Mutating a helical minibinder against a PadR-like regulator

The surface covered by this binder is a mostly helical patch of methionine, leucine and proline side chains, bordered by a glutamate and by the arginine-bearing start of the chain, with a further contact near the C-terminus. It belongs to a PadR-like family transcriptional regulator from Acidithiobacillaceae, and the sequence here may be one domain of that protein.

Target sequence: MLRFVVLQELDREPCHGYELIKRLTERSGGIYSPSPGMIYPMLTMLEELGLVLVTESGNKRRYSLTDRGKDFLDENRALTQAVAERLEALAKDDWENMRRHLQGLRDAVHERVAVAHGQRQVVARLEEILENALKQVRNL

Starting minibinder, 77 residues: LSGLTPYQRLRVLAKRGFARLDRVLERPERASKMDFFEFYDLLSDFYTDLKGAGDEEMAGRAQDYMAKAFNAVKAAR

Here is the predicted structure of the unmutated complex.
Amino acid sequence: MLRFVVLQELDREPCHGYELIKRLTERSGGIYSPSPGMIYPMLTMLEELGLVLVTESGNKRRYSLTDRGKDFLDENRALTQAVAERLEALAKDDWENMRRHLQGLRDAVHERVAVAHGQRQVVARLEEILENALKQVRNL
Amino acid sequence: LSGLTPYQRLRVLAKRGFARLDRVLERPERASKMDFFEFYDLLSDFYTDLKGAGDEEMAGRAQDYMAKAFNAVKAAR
């Protein structure tokens, strides 16, 4: 997935690596935000394969698609389109309600712990609740 | 894979991917830079999904295998 979304973004507009991370984050509505530790090795390998060209711009590297990189996208058009649709589907708001519930739970746990004043029974009960919730989600 | 939850399926597929890369790395000269790059891309998907599932142990394994694939891209012809 990552290789096709990276190549697709560079085909749209050359950019620096940070801008690429920002664009992917925005396209997914914040759900998919690849780290620098994933993106920069990917860019290095794409350069090694001749799909991406790196140029220096001041103290930063600018990445662009080579003609070979454009041909690679065209040869894989169905996969590239499927990946783009998946990424944009993450931006749809089925997650918005879930994210609000998760944030509400986080805040409630933090507030309850803050007033527990070292009450181990309360902290242990909260941990048990969270462990059980995780187990139930994993079993769906 | 039938009858597994999506999470259980993710773990099974990730382990199969790890094992497959290990087998390819026994004879790395038989694979291309593109082959190892495809492993890296697949493993990055596993890492993302395992991390999102809160499986830090398996996500850490996927990250280790990503490093193996990356090094293999650099070494391949």

Every structure and binding outcome here is predicted by computation, and none is measured.

In the starting model, the binder's second helix makes most of the contacts, its third helix lies beside target Met45, and its N-terminal region reaches target Arg138. All mutations are in the binder. Each variant is built on, and compared with, the best design so far, called the incumbent.

1. Introduced into the incumbent, T5N+D41Y+F70I produces a large loss in predicted binding. Binder Asp41, on helix 2, hydrogen bonds to the backbone of target Met1, Leu2 and Arg3 and forms a salt bridge with that arginine, an arrangement a bulky, neutral tyrosine is unlikely to reproduce. But binder Thr5 also bonds to the backbone of target Arg138, and binder Phe70, on helix 3, covers target Pro41, Thr44 and Met45. The variant cannot be placed reliably on the target, and no single mutation can be blamed.

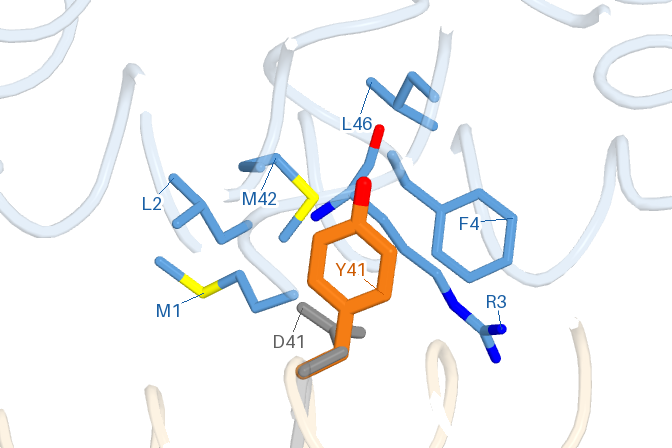
D41Y is laid onto the earlier design's pose near target Met1, Leu2 and Arg3, with the old side chain gray, the new one orange and target residues blue. These views use one predicted model apiece and draw its polar contacts as dashes; some don't hold up in repeat predictions, and the text doesn't count them.

2. Predicted binding strength for F37Y+D55E+F70Y is far lower than for the incumbent. Binder Phe37, on helix 2, sits among target Arg3, Met42, Met45, Leu46 and Leu49, while binder Asp55, in a loop, only grazes target Arg138. Adding hydroxyls to both phenylalanines may put polar groups where they lack partners, but there is no dependable model of the complex to check this against.

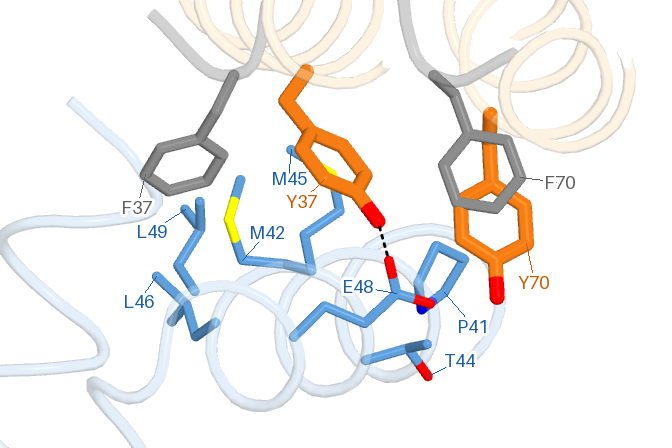
F37Y and F70Y are shown with target Pro41, Met42, Met45 and Leu49.

3. The F37H variant is expected to lose affinity for the target. Histidine still meets target Met45 and Leu49 but gives up Arg3, Met42 and Leu46. Binder Met34, Val73 and Lys74 also lose their packing against target Phe72, Met45 and Glu48, respectively. A polar ring seems a poor match for this largely hydrophobic site.

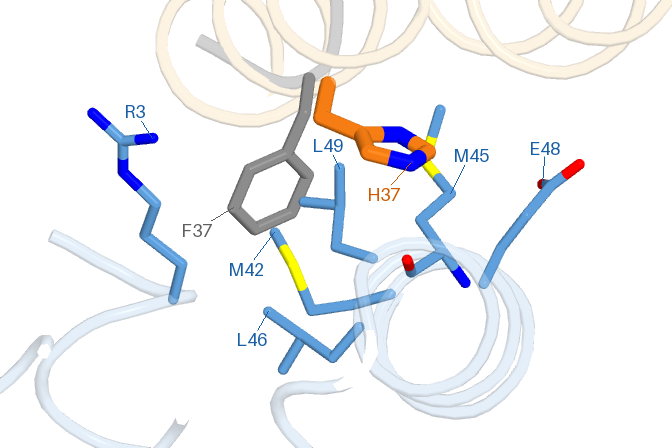
F37H is shown among target Arg3, Met42, Met45, Leu46 and Leu49.

4. Next is Q8E, and the resulting design is predicted to bind about as tightly as the incumbent. Neither glutamine nor glutamate at this helix 1 position makes a lasting contact with the target, which probably explains why the added charge matters so little. The mutation is not kept.

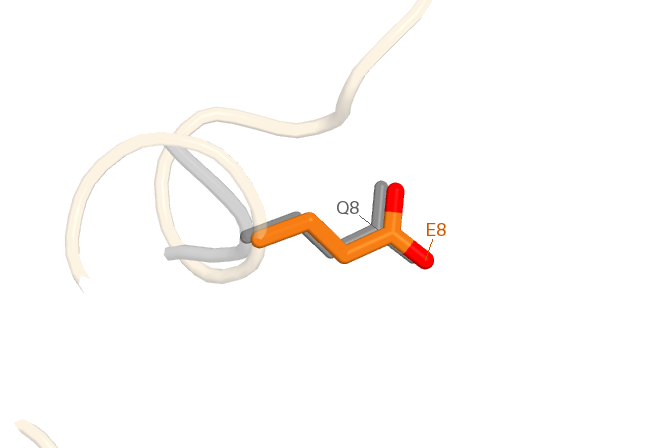
Q8E is shown with no target residue near enough to draw.

5. If the binder undergoes F70M, its complex is predicted to form far less readily. The ring that lies over target Pro41, Thr44 and Met45 becomes a flexible chain, and no trustworthy binding arrangement emerges. Being hydrophobic is apparently not enough to make a side chain acceptable here.

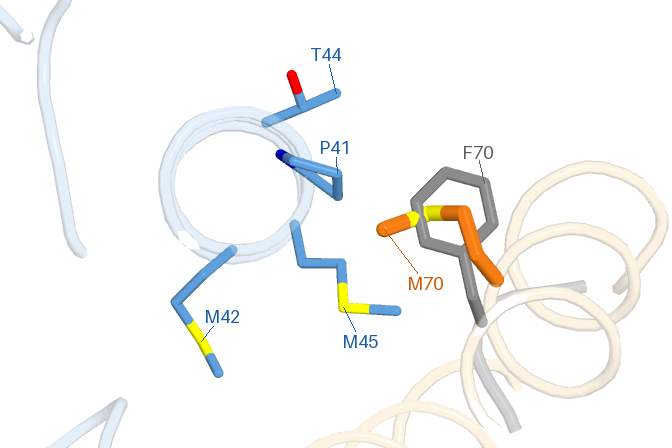
F70M appears beside target Pro41, Met42, Thr44 and Met45.

6. Introduced into the incumbent, F70L produces a large loss in computed binding. Leucine offers a branched aliphatic group to the same patch around target Pro41, and again the binder's position is uncertain. Its shape may fit less well than a flat ring, though that is only an inference.

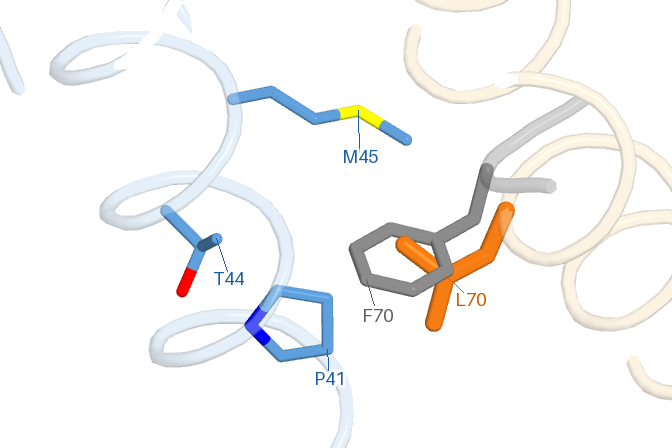
F70L appears beside target Pro41, Thr44 and Met45.

7. Modelled binding strength for Y7F seems level with the incumbent. Either ring, projecting from helix 1, rests against target Arg138, so the hydroxyl looks dispensable. Binder Thr5 and Gly54 lose their hydrogen bonds to that arginine at no evident net cost. The starting design stays.

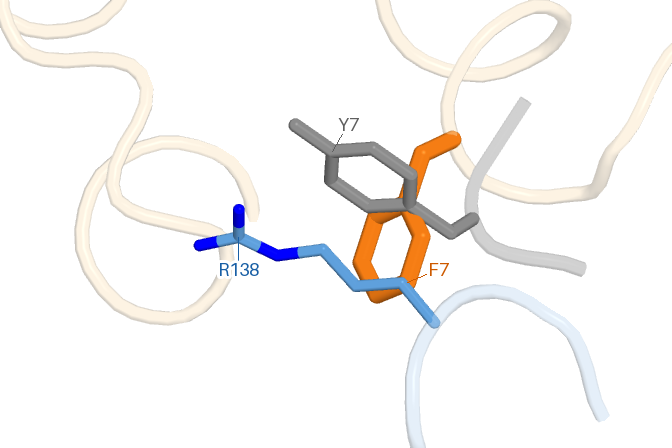
Y7F is shown with target Arg138.

8. The K33R+F37N+F70I variant is predicted to lose a great deal of affinity. Binder Lys33, on helix 2, forms a salt bridge with target Glu48, which arginine could in principle preserve. Likelier culprits are the small polar asparagine facing target Met42 and Leu46, and the branched isoleucine facing target Pro41. The complex is too uncertain, and the mutations too entangled, to say more.

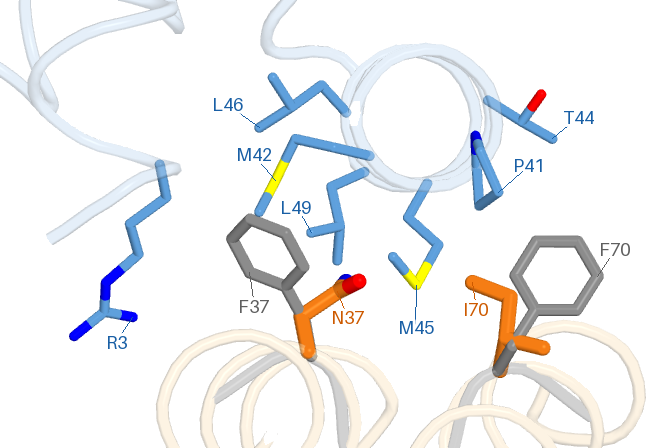
F37N and F70I are laid onto the earlier design's pose near target Pro41, Met42, Met45 and Leu46.

9. With F37W, the resulting design is a looser binder than the incumbent in the prediction. Tryptophan keeps target Met45 but leaves Met42, Leu46 and Leu49 for Pro41, Thr44 and Glu48, hydrogen bonding to the last. New contacts appear, including a salt bridge from binder Asp49 to target Arg86, while others go, including the one from binder Glu38 to target Arg3. The indole seems too large for the original site, and its new partners do not make up the difference.

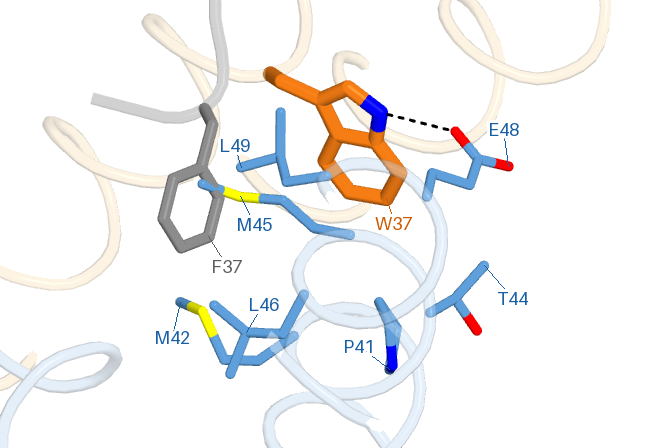
F37W is shown among target Pro41, Thr44, Met45, Glu48 and Leu49.

10. If the binder undergoes M34F+S44G+A53K, its complex is expected to form much less readily. All three sit on helix 2. Binder Met34 lies against target Leu49 and Phe72, binder Ser44 brushes target Leu2 and Met38, and binder Ala53 just reaches target Leu134 and Arg138. Glycine could destabilize the main binding helix, but with no credible structure for the variant, the cause remains open.

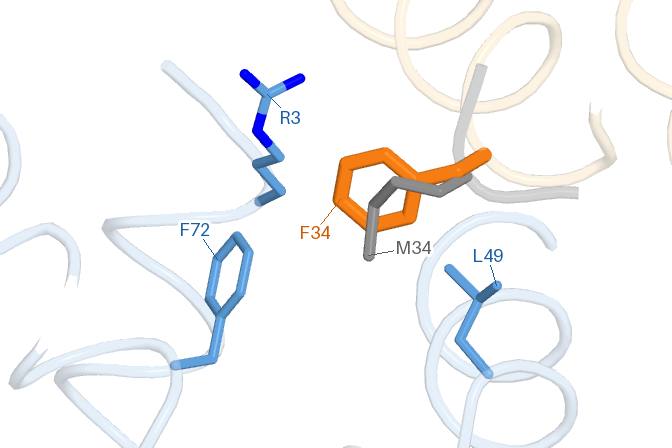
M34F is shown with target Arg3, Leu49 and Phe72.

11. Introduced into the incumbent, Y7E+M34Y+Y47Q produces a steep drop in predicted binding. The binder loses the rings of Tyr7, against target Arg138, and Tyr47, against target Met38, while gaining a bulkier group beside target Leu49. Lost packing or crowding could each contribute, and the prediction settles on no clear placement that would distinguish them.

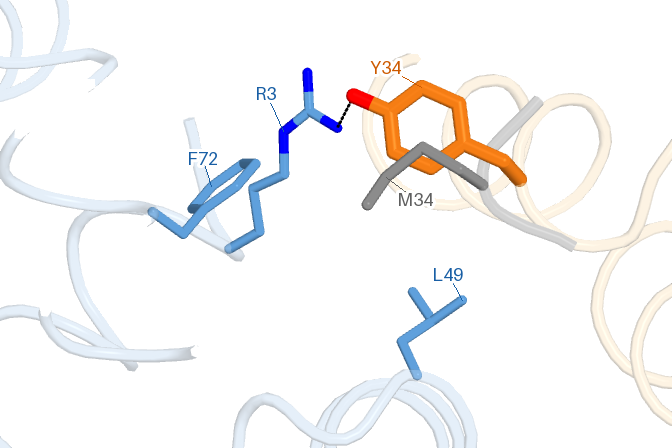
M34Y is shown with target Arg3, Leu49 and Phe72.

12. Computed binding strength for F70A seems level with the incumbent. Alanine touches only target Met45, and binder Lys74 loses its packing and salt bridge with target Glu48. The ring is therefore not required, although methionine and leucine both fare badly in its place. Perhaps an ill-fitting side chain costs more than a very short one, but the contacts do not explain it. Binder Phe70 is retained.

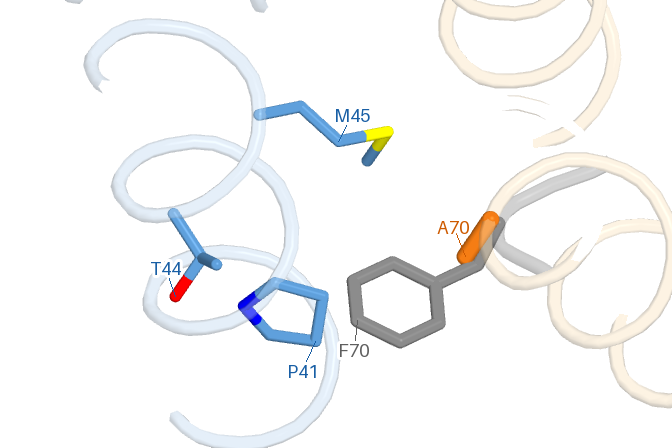
F70A appears beside target Pro41, Thr44 and Met45.

13. The V73Y variant is predicted to gain a great deal of affinity. Valine at this helix 3 position reaches only target Met45. Tyrosine lies against both Met45 and Glu48, hydrogen bonding to the methionine's backbone and to the glutamate. Binder Ser44 and Met66 also settle onto target Leu2 and Met38, respectively, though some contacts lapse, including the bond from binder Asp41 to target Met1. The longer side chain probably helps by covering the rim of the hydrophobic patch. This variant becomes the incumbent.

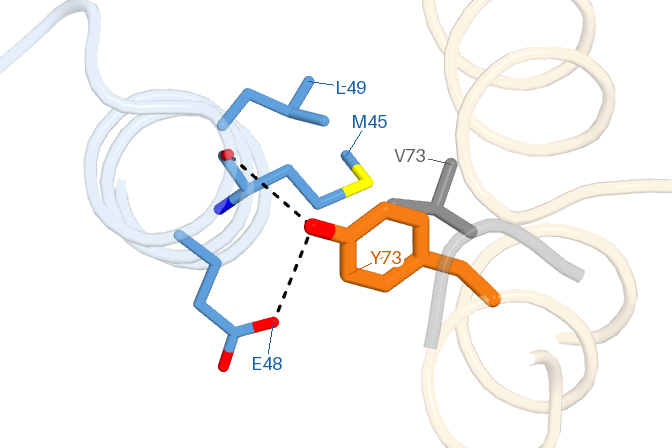
V73Y is shown with target Met45, Glu48 and Leu49.

14. Next is F37L+S44A+Y73F, and the resulting design is predicted to bind more tightly than the incumbent. Binder Leu37 keeps target Met42, Met45, Leu46 and Leu49, dropping only Arg3, so it holds the nonpolar site that histidine and tryptophan partly vacate. Binder Phe73 gives up the tyrosine's hydrogen bonds but adds target Leu49, suggesting that the ring matters more than the hydroxyl. Binder Ala44, a good helix former, only skims target Leu2 and Met38, and binder Asp41 regains its bond to target Met1. The credit cannot be divided, and all three mutations pass into the new incumbent.

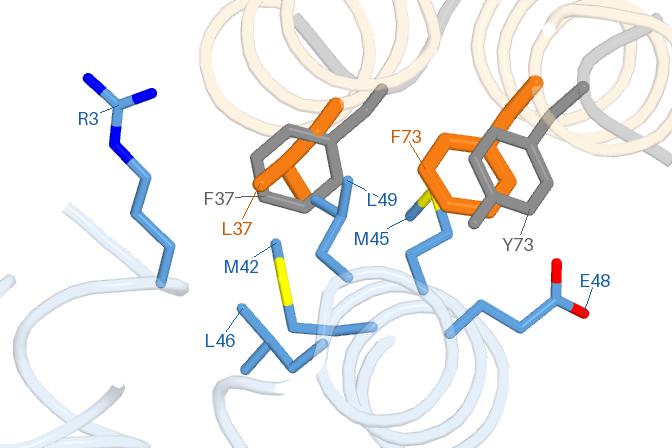
F37L and Y73F are shown among target Met42, Met45, Leu46, Glu48 and Leu49.

15. If the binder undergoes Y7T+D41L+D55E, its complex is predicted to form far less readily. Binder Leu41 still touches target Arg3 and Met42, but the salt bridge and the hydrogen bonds to the target's N-terminal backbone are gone. Binder Thr7 and Glu55 make no persistent contact, and binder Leu37 slips off target Met42. Losing the carboxylate is the most plausible cause, since it suits both exposed backbone amides and arginine, but that mutation is not tested alone.

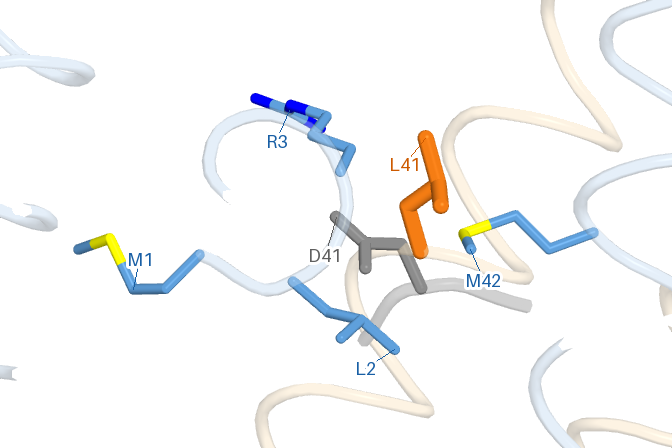
D41L is shown with target Met1, Leu2, Arg3 and Met42.

16. Introduced into the incumbent, Y40F produces no net change in predicted binding. The ring, on helix 2, stays against target Pro41, Met42 and Met45, while the hydrogen bonds to the backbone of target Gly37 and Met38 disappear. Those bonds may do little more than repay the cost of taking the hydroxyl out of water. Binder Tyr40 stays.

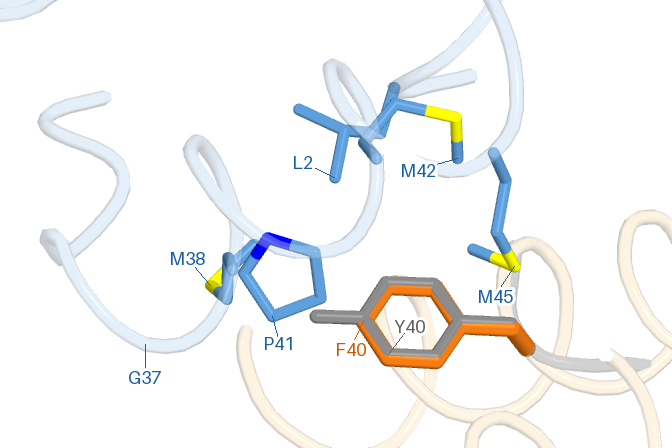
Y40F is shown among target Gly37, Met38, Pro41, Met42 and Met45.

17. Predicted binding strength for Y7R seems level with the incumbent. The tyrosine's packing against target Arg138 is lost, and the new arginine finds no stable partner. This peripheral contact appears to contribute little, which also points toward D41L as the problem in variant 15. The incumbent is unchanged.

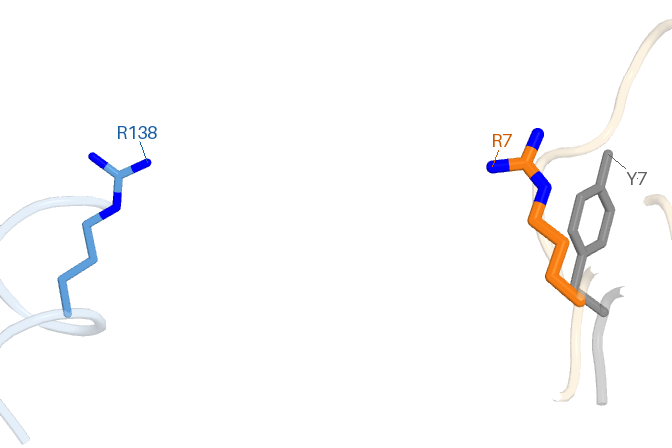
Y7R is shown with target Arg138.

18. The M34F+E38R+A53I variant is expected to keep roughly the affinity of the incumbent. Binder Phe34 meets target Leu49 as methionine does, and binder Ile53 retains a main-chain hydrogen bond to target Arg138. Binder Arg38 replaces a salt bridge to target Arg3 with packing and a nearby like charge. Added packing from binder Lys33 on target Leu49 and binder Leu37 on target Arg3 may compensate, or the bridge may simply be worth little. These mutations are not carried forward.

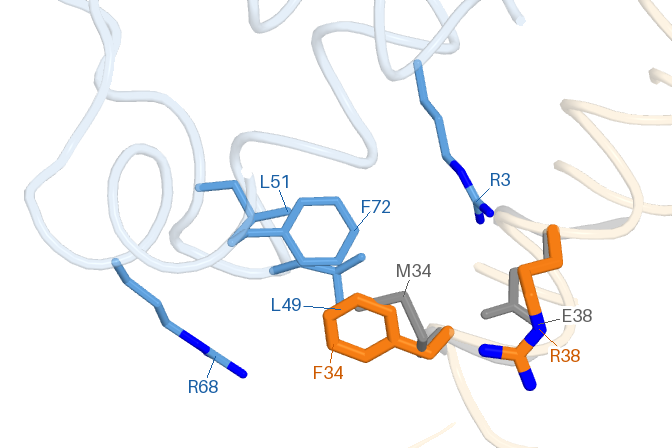
M34F and E38R are shown with target Arg3, Leu49, Arg68 and Phe72.

The best design overall is variant 14, which differs from the start by F37L+S44A+V73F. It is predicted to bind far better than the starting design, and its interface is modelled with confidence.

Final sequence: LSGLTPYQRLRVLAKRGFARLDRVLERPERASKMDFLEFYDLLADFYTDLKGAGDEEMAGRAQDYMAKAFNAFKAAR

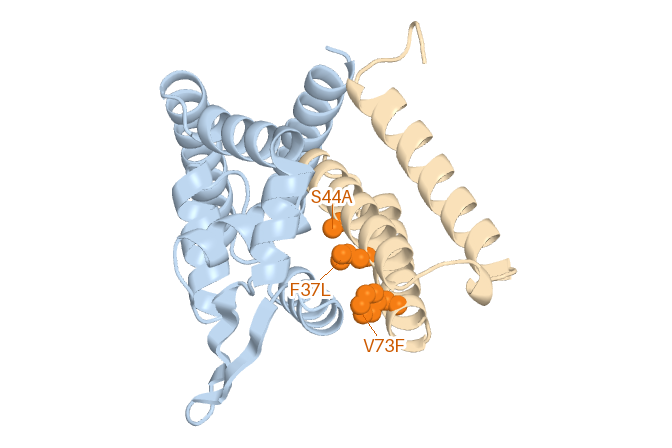
The whole final complex is shown with the target pale blue, the binder pale orange and the side chains that differ from the start as orange spheres.

The predictions favor a binder that covers the patch around target Met45 with well-fitted, largely nonpolar side chains. The clearest gain comes from an aromatic ring at binder position 73, reaching across to target Glu48. Binder position 37 suits leucine or phenylalanine, seated against target Met42, Leu46 and Leu49, and binder position 40 takes tyrosine or phenylalanine over target Pro41. Beside this patch, the predictions favor keeping binder Asp41 against the target's N-terminal backbone and Arg3, although the evidence comes only from combined mutations.

The predictions disfavor polar or oversized side chains at binder position 37, and methionine or leucine at binder position 70, where phenylalanine and alanine both serve. Binder positions 7 and 8 tolerate the single changes tried, and the salt bridges from binder Glu38 and Lys74 can each be lost without a clear penalty. Fit over the hydrophobic patch and an aspartate at the target's N-terminus appear to count for more than these outlying contacts.